# Fitting an antibody to a greasy patch with polar edges

This site on stage II sporulation protein AA, an anti-sigma F factor antagonist from Streptomycetaceae, mixes leucines and a methionine with charged and polar side chains. A binder must cover the greasy parts without stranding polar groups away from water.

Target: MDLHEDGGLRIVRAEAELDWERSQAFAERIREAARADGARVVVDLSAAVFADSSTLHVLLEARRELADRGGRLVLAGPLGAGIRRLFDLTMTSGHFEFAADTAAARHALENGPPDHLAEREPRSPET

Starting antibody Fv: VH: QVQLQQSGAELVKPGASVKISCKASGVTSNLFLMNWVKQRPGKGLEWIGQILLYFGNTNYNGKFKGKATLTADKSSSTAYMQLSSLSSEDSAVYFCARVSVSGKEFAFDYWGQGTSVTVSS VL: DIQMTQTTSSLSASLGDRVTISCRASQDIYKYLNWYQQKPDGTVKLLIYYTSKLESGVPSRFSGSGSGTDYSLTISNLEQEDIATYFCQQNLELPYTFGGGTKLEIK

Computed backbone of the complex, before any changes:
């Protein structure tokens, strides 16, 4: 996990396969990245091929905890089909801010929050 | 251990509405999806819709839009389904079922006991 | 919508038999196929998820297999407690859909 002292932006990269055990380890890395009030966290899902329902739980919990602390969570693509299915089955895309890749996520976070009126639904990266 | 306890049987007249409850106990978090399933004799099982308990967002089978309304009370871990404009075709057993949070590929790992709704003229 | 078909609606077998219940999808479901057991009292439980993975506490005499559009549930060494109706379900995409069920009776 790379951390920039300037700006406090942190990136957590998902492994290719997020089974139960790897989802718990992933949760811990996100929790650490989100510890500071106002933390800005990018979760990079671009390497992930497979995720199960426990991964959704981890992401929803992270969203809630960051919101409680005035922080921000951006999910970076591009999303593989297995990861897209995670959000399609649960209709949870509206709870997350998406970026096409980590560069776009950094740009969004460096330029402040997106236009919140125009960004009512998250934009999914192209797959 | 997780348990889903549903409200009791309902005998209602055509045109009325009914609201069925499903209370989850033994859960560690309210960040899960509750699903609703209809079972009529001879028609098998039909998925009605789902609700994400904590956030309240829903998705419906198109066949049940306008018929079923899903809500939740996250403080009591209870999901609700209201069925409106009841007719004889709505007589069925209705189940709630949870999507697994433990990585079972979104299978329904726990089911309520079912609630019988009988619509009589 | 993905249609799920269980051609056999009712099946009779003797204690100790091996029984196979078939389920067909109207399109490839990439092994996103679950099996549920409904006992005569109406209670429902998960048996098998993702085609072949046994739910915790399910006896090893239950097994699942398949790919593409064709799936099956096998019960070896049939026991009295296996009297139930068995439903397959696809969960590749919404709306989730179920097979019509196969009622298993023991002679």
């Amino acid at each position: 996990m790379d951390l920039h002292e300037d700006g406090g932006l942190r990136i957590v990269r998902a492994e290719a396969e997020l089974d139960w055990e790897r989802s718990q380890a992933f949760a811990e890395r996100i929790r650490e990245a989100a510890r500071a009030d106002g933390a800005r966290v990018v979760v990079d899902l671009s390497a992930a091929v497979f995720a199960d329902s426990s991964t959704l739980h981890v992401l929803l919990e992270a969203r809630r905890e960051l919101a409680d602390r005035g922080g921000r969570l951006v999910l970076a693509g591009p999303l593989g089909a297995g990861i897209r299915r995670l959000f399609d089955l649960t209709m949870t895309s509206g709870h997350f801010e998406f970026a096409a890749d980590t560069a776009a996520a950094r740009h969004a976070l460096e330029n402040g929050p997106p236009d919140h009126l125009a960004e009512r639904e998250p934009r999914s990266p192209e797959t | 251990q997780v348990q889903l306890q549903q409200s009791g049987a309902e005998l209602v007249k055509p045109g009325a509405s009914v609201k069925i409850s499903c209370k989850a106990s033994g859960v560690t978090s309210n960040l899960f999806l509750m699903n609703w399933v209809k079972q009529r004799p001879g028609k098998g099982l039909e998925w009605i819709g789902q609700i994400l308990l904590y956030f309240g967002n829903t998705n419906y089978n198109g066949k049940f839009k306008g018929k079923a309304t899903l809500t939740a009370d996250k403080s009591s871990s209870t999901a609700y389904m209201q069925l409106s404009s009841l007719s004889s075709e709505d007589s069925a057993v209705y189940f709630c079922a949870r999507v697994s949070v433990s990585g079972k590929e979104f299978a329904f790992d726990y089911w309520g006991q079912g609630t019988s709704v009988t619509v009589s003229s | 919508d993905i249609q799920m078909t269980q051609t056999t609606s009712s099946l009779s077998a003797s204690l100790g038999d091996r029984v196979t219940i078939s389920c067909r999808a109207s399109q490839d479901i990439y092994k996103y196929l679950n099996w549920y057991q409904q006992k005569p009292d109406g209670t429902v439980k998960l048996l098998i998820y993702y085609t072949s993975k046994l739910e915790s506490g399910v006896p090893s005499r239950f097994s699942g297999s398949g790919s593409g559009t064709d799936y099956s549930l096998t019960i070896s060494n049939l026991e009295q407690e296996d009297i139930a109706t068995y439903f397959c379900q696809q969960n590749l995409e919404l709306p989730y859909t179920f097979g019509g069920g196969t009622k298993l009776e023991i002679k």

Structures and binding changes are computed rather than measured, reflecting a model's assessment of each variant's interface. Numbering is sequential along each chain. Every trial modifies the best design so far, initially the starting antibody, and is compared with it.

## 1. What do heavy-chain L33R and V101S do together?

Predicted binding is greatly reduced, and no reliable pose emerges. Beforehand, L33 in CDR-H1 rests against target T90, while V101 in CDR-H3 only grazes target W20, S53 and S54. Arginine may be too long and charged for the leucine's place, though this pair alone cannot assign blame.

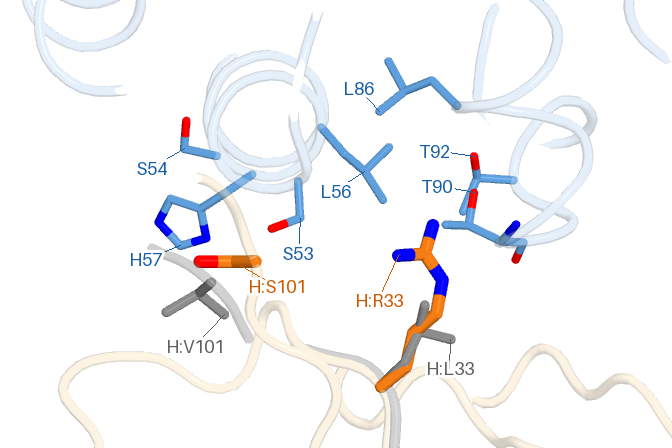
Heavy-chain L33R and V101S are overlaid on the earlier pose near target S53 and T90, with old side chains gray, new ones orange and target residues blue. Dashes in these pictures mark polar contacts in a single prediction; the text goes by what most predictions agree on, which may be fewer bonds.

## 2. How do light-chain L92I and L94G fare?

They reduce predicted binding and leave the pose uncertain. In the starting CDR-L3, the L92 backbone hydrogen-bonds to target R85, and L94 lies against target L89. Glycine removes that greasy side chain and loosens the backbone, a plausible cost, although isoleucine may also contribute.

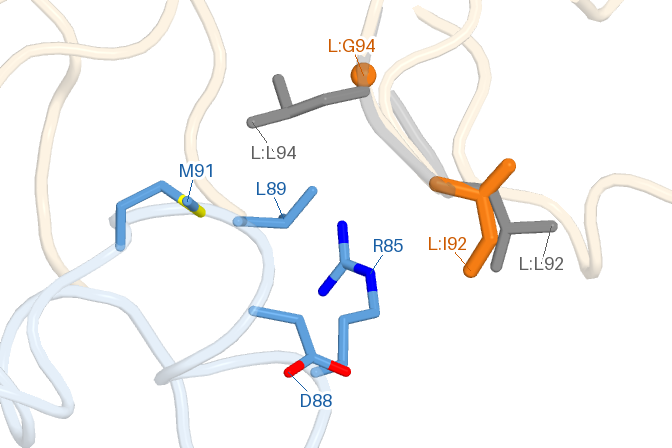
Light-chain L92I and L94G are overlaid on the earlier pose beside target R85 and L89.

## 3. What happens with light-chain N91D?

Predicted binding is essentially unchanged, and the swap is not kept. Both residues hydrogen-bond to target R85 through their backbone, which may explain why the added charge brings no benefit. Elsewhere, the heavy-chain E105 backbone gains a hydrogen bond to target S53, and heavy-chain F106 trades target D52 for R85.

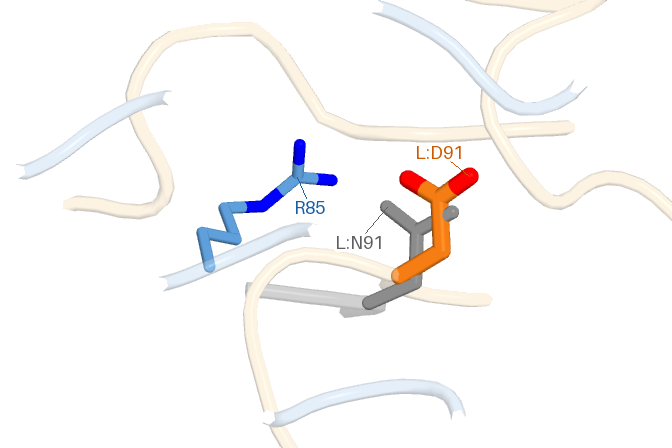
Light-chain N91D is shown with target R85.

## 4. What follows from heavy-chain G103L and F106Q?

Predicted binding is sharply reduced, with no dependable placement of the antibody. G103 originally just brushes target D52, S53 and S54, whereas F106 nestles among target D52, S53, L86, L89 and T90. Polar glutamine probably covers those leucines poorly, but the added bulk at 103 could matter too.

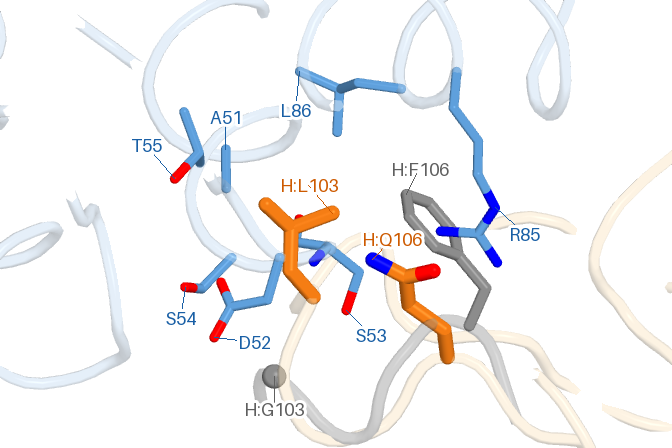
Heavy-chain G103L and F106Q are overlaid on the earlier pose near target D52, S53 and L86.

## 5. What about heavy-chain S102V with F106Q?

Again predicted binding is greatly reduced and the pose is unresolved. S102 starts with only a glancing contact to target W20. Sharing F106Q with the previous trial makes the lost aromatic ring the likelier cause, although that swap is never tested alone.

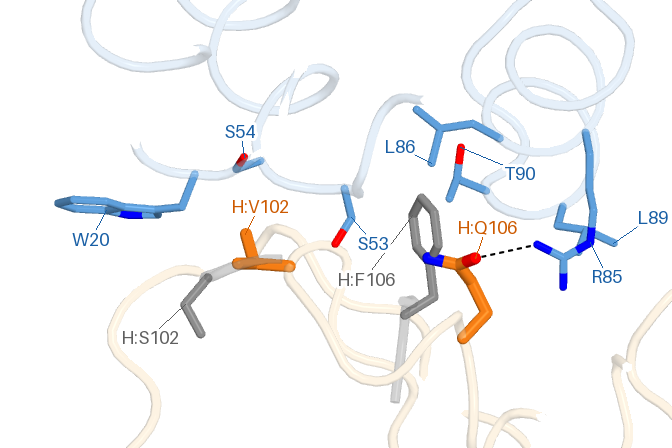
Heavy-chain S102V and F106Q appear with target W20, L86, L89 and T90.

## 6. What does light-chain Y32D change?

This single swap reduces predicted binding severely, leaving no trustworthy pose. Y32 in CDR-L1 lies against target R85. Aspartate offers an opposite charge, but it is short and lacks tyrosine's broad face, so charge alone seems a poor substitute.

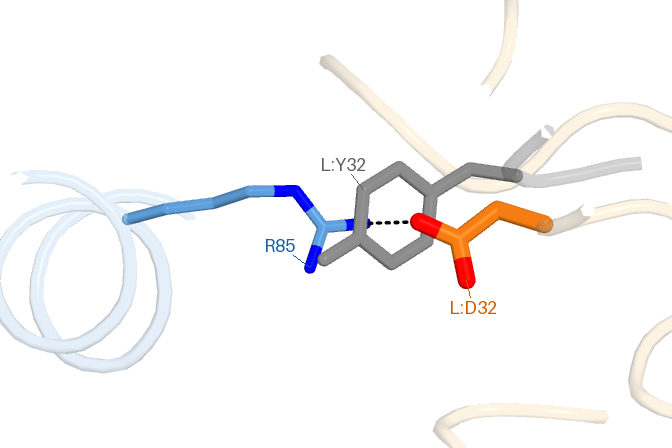
Light-chain Y32D is shown beside target R85.

## 7. How do heavy-chain F55S and light-chain Y32E perform?

Predicted binding is much reduced, and the model cannot settle on a pose. The swaps remove the rings that meet target H95 and R85, respectively. Glutamate reaches farther than aspartate, yet this variant fares poorly too; either lost ring could be responsible.

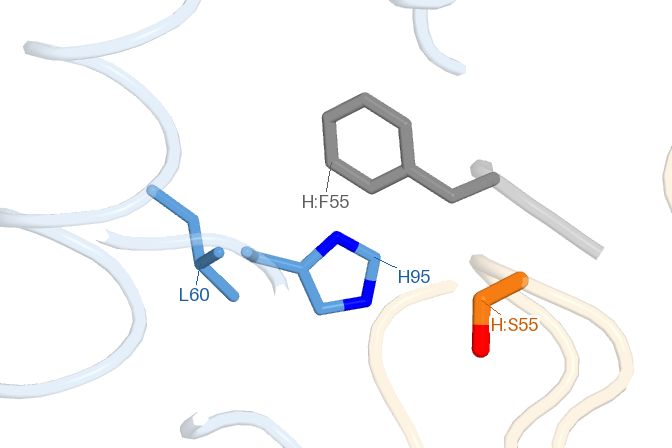
Heavy-chain F55S appears with target L60 and H95.

## 8. What comes of heavy-chain L33F with light-chain Y32F and L94I?

The result is a large reduction in predicted binding, without a credible pose. The original residues touch target T90, R85 and L89, respectively. A bulkier ring, a missing hydroxyl or altered branching could each upset the fit, suggesting that hydrophobicity alone is insufficient.

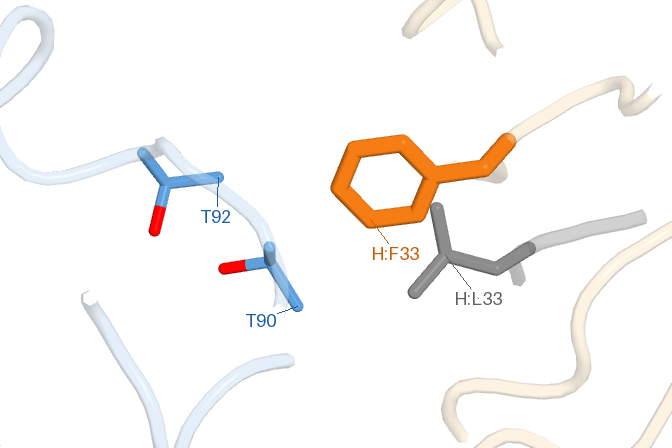
Heavy-chain L33F appears with target T90 and T92.

## 9. What does heavy-chain V101S do alone?

It leaves predicted binding about unchanged and is not retained. Valine skims target W20, S53 and S54; serine skims S53, S54 and H57. Little packing is at stake in this pose, which points to L33R as the main problem in trial 1.

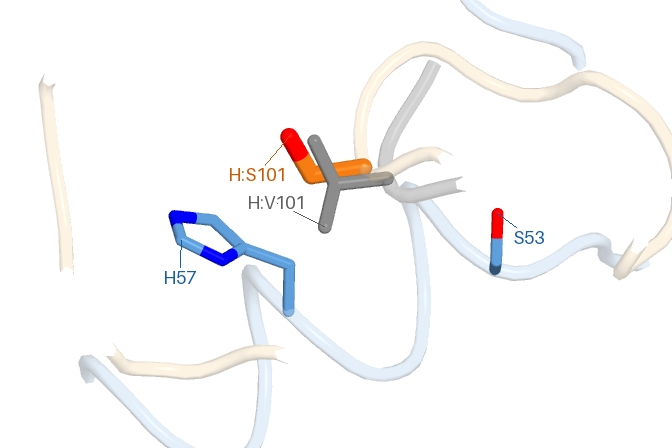
Heavy-chain V101S is shown near target S53 and H57.

## 10. How do heavy-chain N57S and F106Y combine with light-chain L92E?

Together they reduce predicted binding. S57 retains a hydrogen bond to target H95 and touches target M91, but loses asparagine's bond to the M91 backbone and its packing against H95. Y106 keeps target S53, L86 and T90 while giving up D52 and L89. E92 preserves the backbone bond to target R85.

Heavy-chain L31, L52 and Y54 also lose their contacts with target E61, L60 and R64, respectively. These scattered losses seem to outweigh new packing on target M91 and L56.

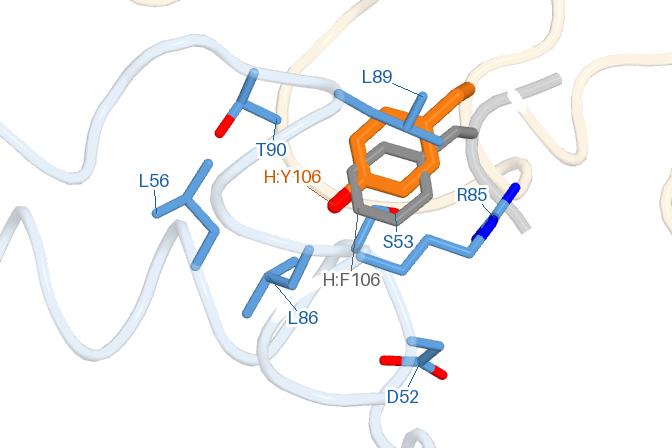
Heavy-chain F106Y appears with target S53, L86, L89 and T90.

## 11. What is the effect of heavy-chain L52G?

Predicted binding is heavily reduced, and no convincing pose remains. L52 in CDR-H2 meets target L60 in the starting design. Glycine probably leaves a gap in this hydrophobic contact and may make the loop less firm.

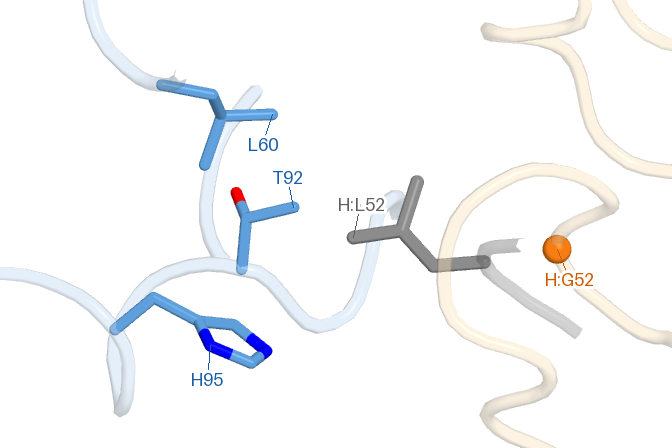
Heavy-chain L52G is shown with target L60, T92 and H95.

## 12. Where does heavy-chain G103V lead?

Predicted binding is improved, making this the best design so far. Glycine hardly engages target D52, S53 and S54; valine, in a shifted pose, touches T127 at the target's C-terminus. Heavy-chain S29 bonds to the target R123 backbone, L31 meets target P122, and Q50 meets target M91. The earlier heavy-chain contacts of L31 with target E61, L52 with L60 and Y54 with R64 disappear.

Chain ends are often mobile, so these tail contacts are a tentative explanation. Valine may also restrict the shape of CDR-H3.

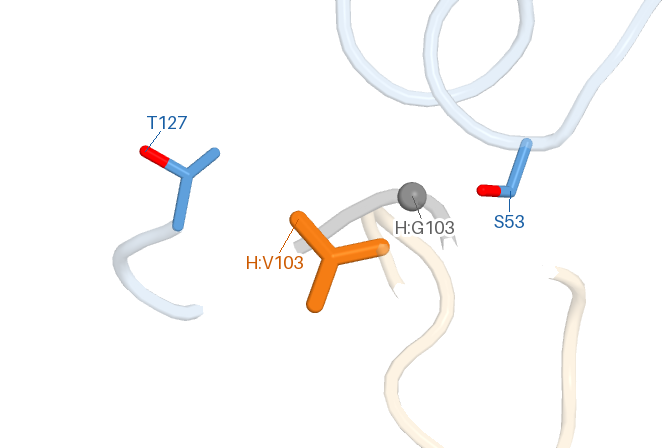
Heavy-chain G103V is shown near target S53 and T127, with the old binder overlaid on the new pose.

## 13. What do heavy-chain L52I and Y54D bring?

They greatly reduce predicted binding, and the pose changes. L52 now starts against target M91, but isoleucine only grazes target L56, L60 and T92. Y54 starts against target P122; aspartate instead hydrogen-bonds to target H57 and sits close to the like-charged target E61. Repulsion and looser packing probably outweigh the new bond.

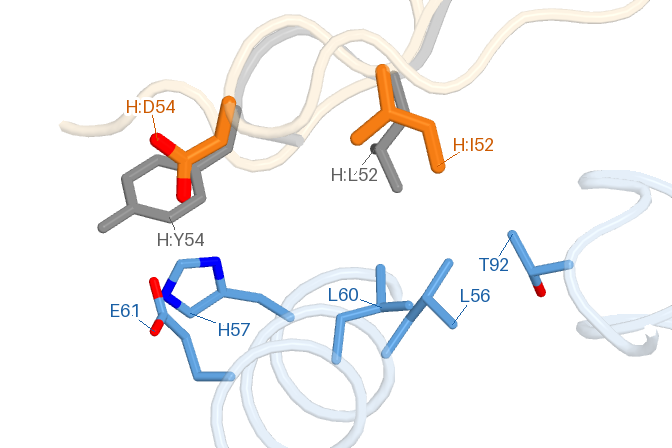
Heavy-chain L52I and Y54D appear near target H57, L60 and E61, with the old binder overlaid on the new pose.

## 14. What happens with heavy-chain F55L and N57E?

Predicted binding is improved, and both swaps carry forward alongside G103V. Where F55 touches target H95 and P122, leucine touches L60 and H95. E57 keeps asparagine's contact with target M91 and adds packing and a hydrogen bond to H95.

The pose shifts again: heavy-chain L31 moves from target L60 and P122 to S53, L56 and H57, and heavy-chain S29 releases target R123. Closer engagement of the helices may explain the gain, though neither swap is isolated.

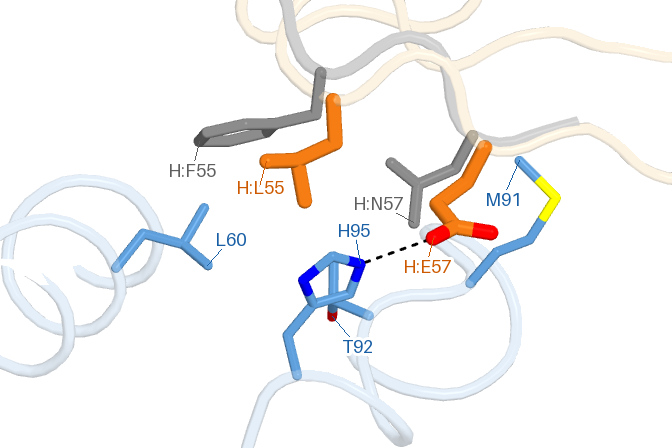
Heavy-chain F55L and N57E appear near target L60, M91 and H95, with the old binder overlaid on the new pose.

## 15. How do heavy-chain L31M and light-chain L92D and L94F fare?

Predicted binding is improved, and all three are kept. M31 retains leucine's contacts with target S53, L56 and H57 and also reaches L60. D92 maintains the backbone bond to target R85, while F94 still lies against target L89. Methionine's reach, a nearby negative charge or a broader hydrophobic face could each help.

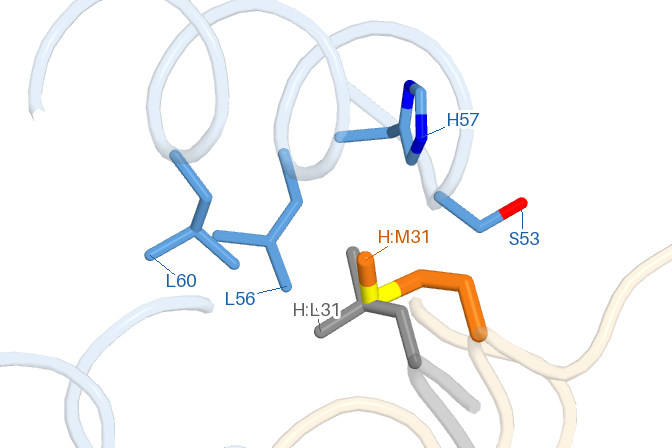
Heavy-chain L31M is shown with target S53, L56, H57 and L60.

## What does this target want from a binder?

The overall best design combines heavy-chain L31M, F55L, N57E and G103V with light-chain L92D and L94F. Its predicted binding is greatly improved over the start, and its interface is modelled with confidence.

Final antibody: VH: QVQLQQSGAELVKPGASVKISCKASGVTSNMFLMNWVKQRPGKGLEWIGQILLYLGETNYNGKFKGKATLTADKSSSTAYMQLSSLSSEDSAVYFCARVSVSVKEFAFDYWGQGTSVTVSS VL: DIQMTQTTSSLSASLGDRVTISCRASQDIYKYLNWYQQKPDGTVKLLIYYTSKLESGVPSRFSGSGSGTDYSLTISNLEQEDIATYFCQQNDEFPYTFGGGTKLEIK

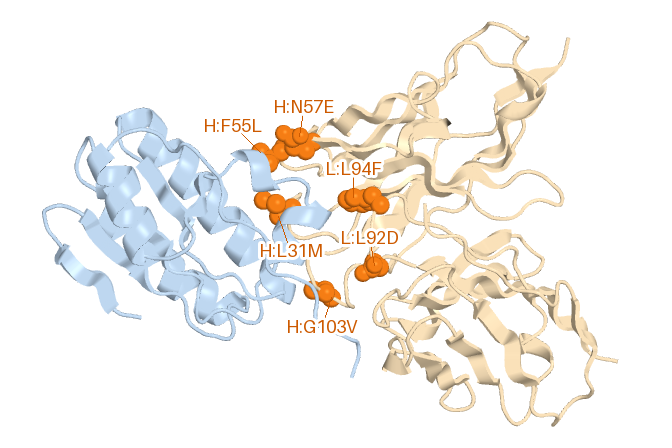
The final complex shows the target in pale blue, the binder in pale orange and the changed side chains as orange spheres.

The predictions favor hydrophobic cover along the target's helices: heavy-chain M31 and L55 around target L56 and L60, heavy-chain L33 against T90, and heavy-chain F106 with light-chain F94 and Y96 around L86 and L89. Heavy-chain V101, marginal at first, ends up against target D52, S53, L86 and T90. Valine is favored over glycine at heavy-chain 103, although the final contacts do not explain why.

Polar partners complete the modelled fit. Heavy-chain Y54 hydrogen-bonds to target H57 and E61, heavy-chain E57 to H95, and heavy-chain Q50 and S102 to the target backbone at L89 and A51. Target R85 is held by light-chain Y32 and the backbone of light-chain 91 and 92.

The predictions disfavor glycine at heavy-chain 52 and aspartate at light-chain 32. Less directly, they argue against arginine at heavy-chain 33, glutamine at heavy-chain 106 and an acid beside target E61.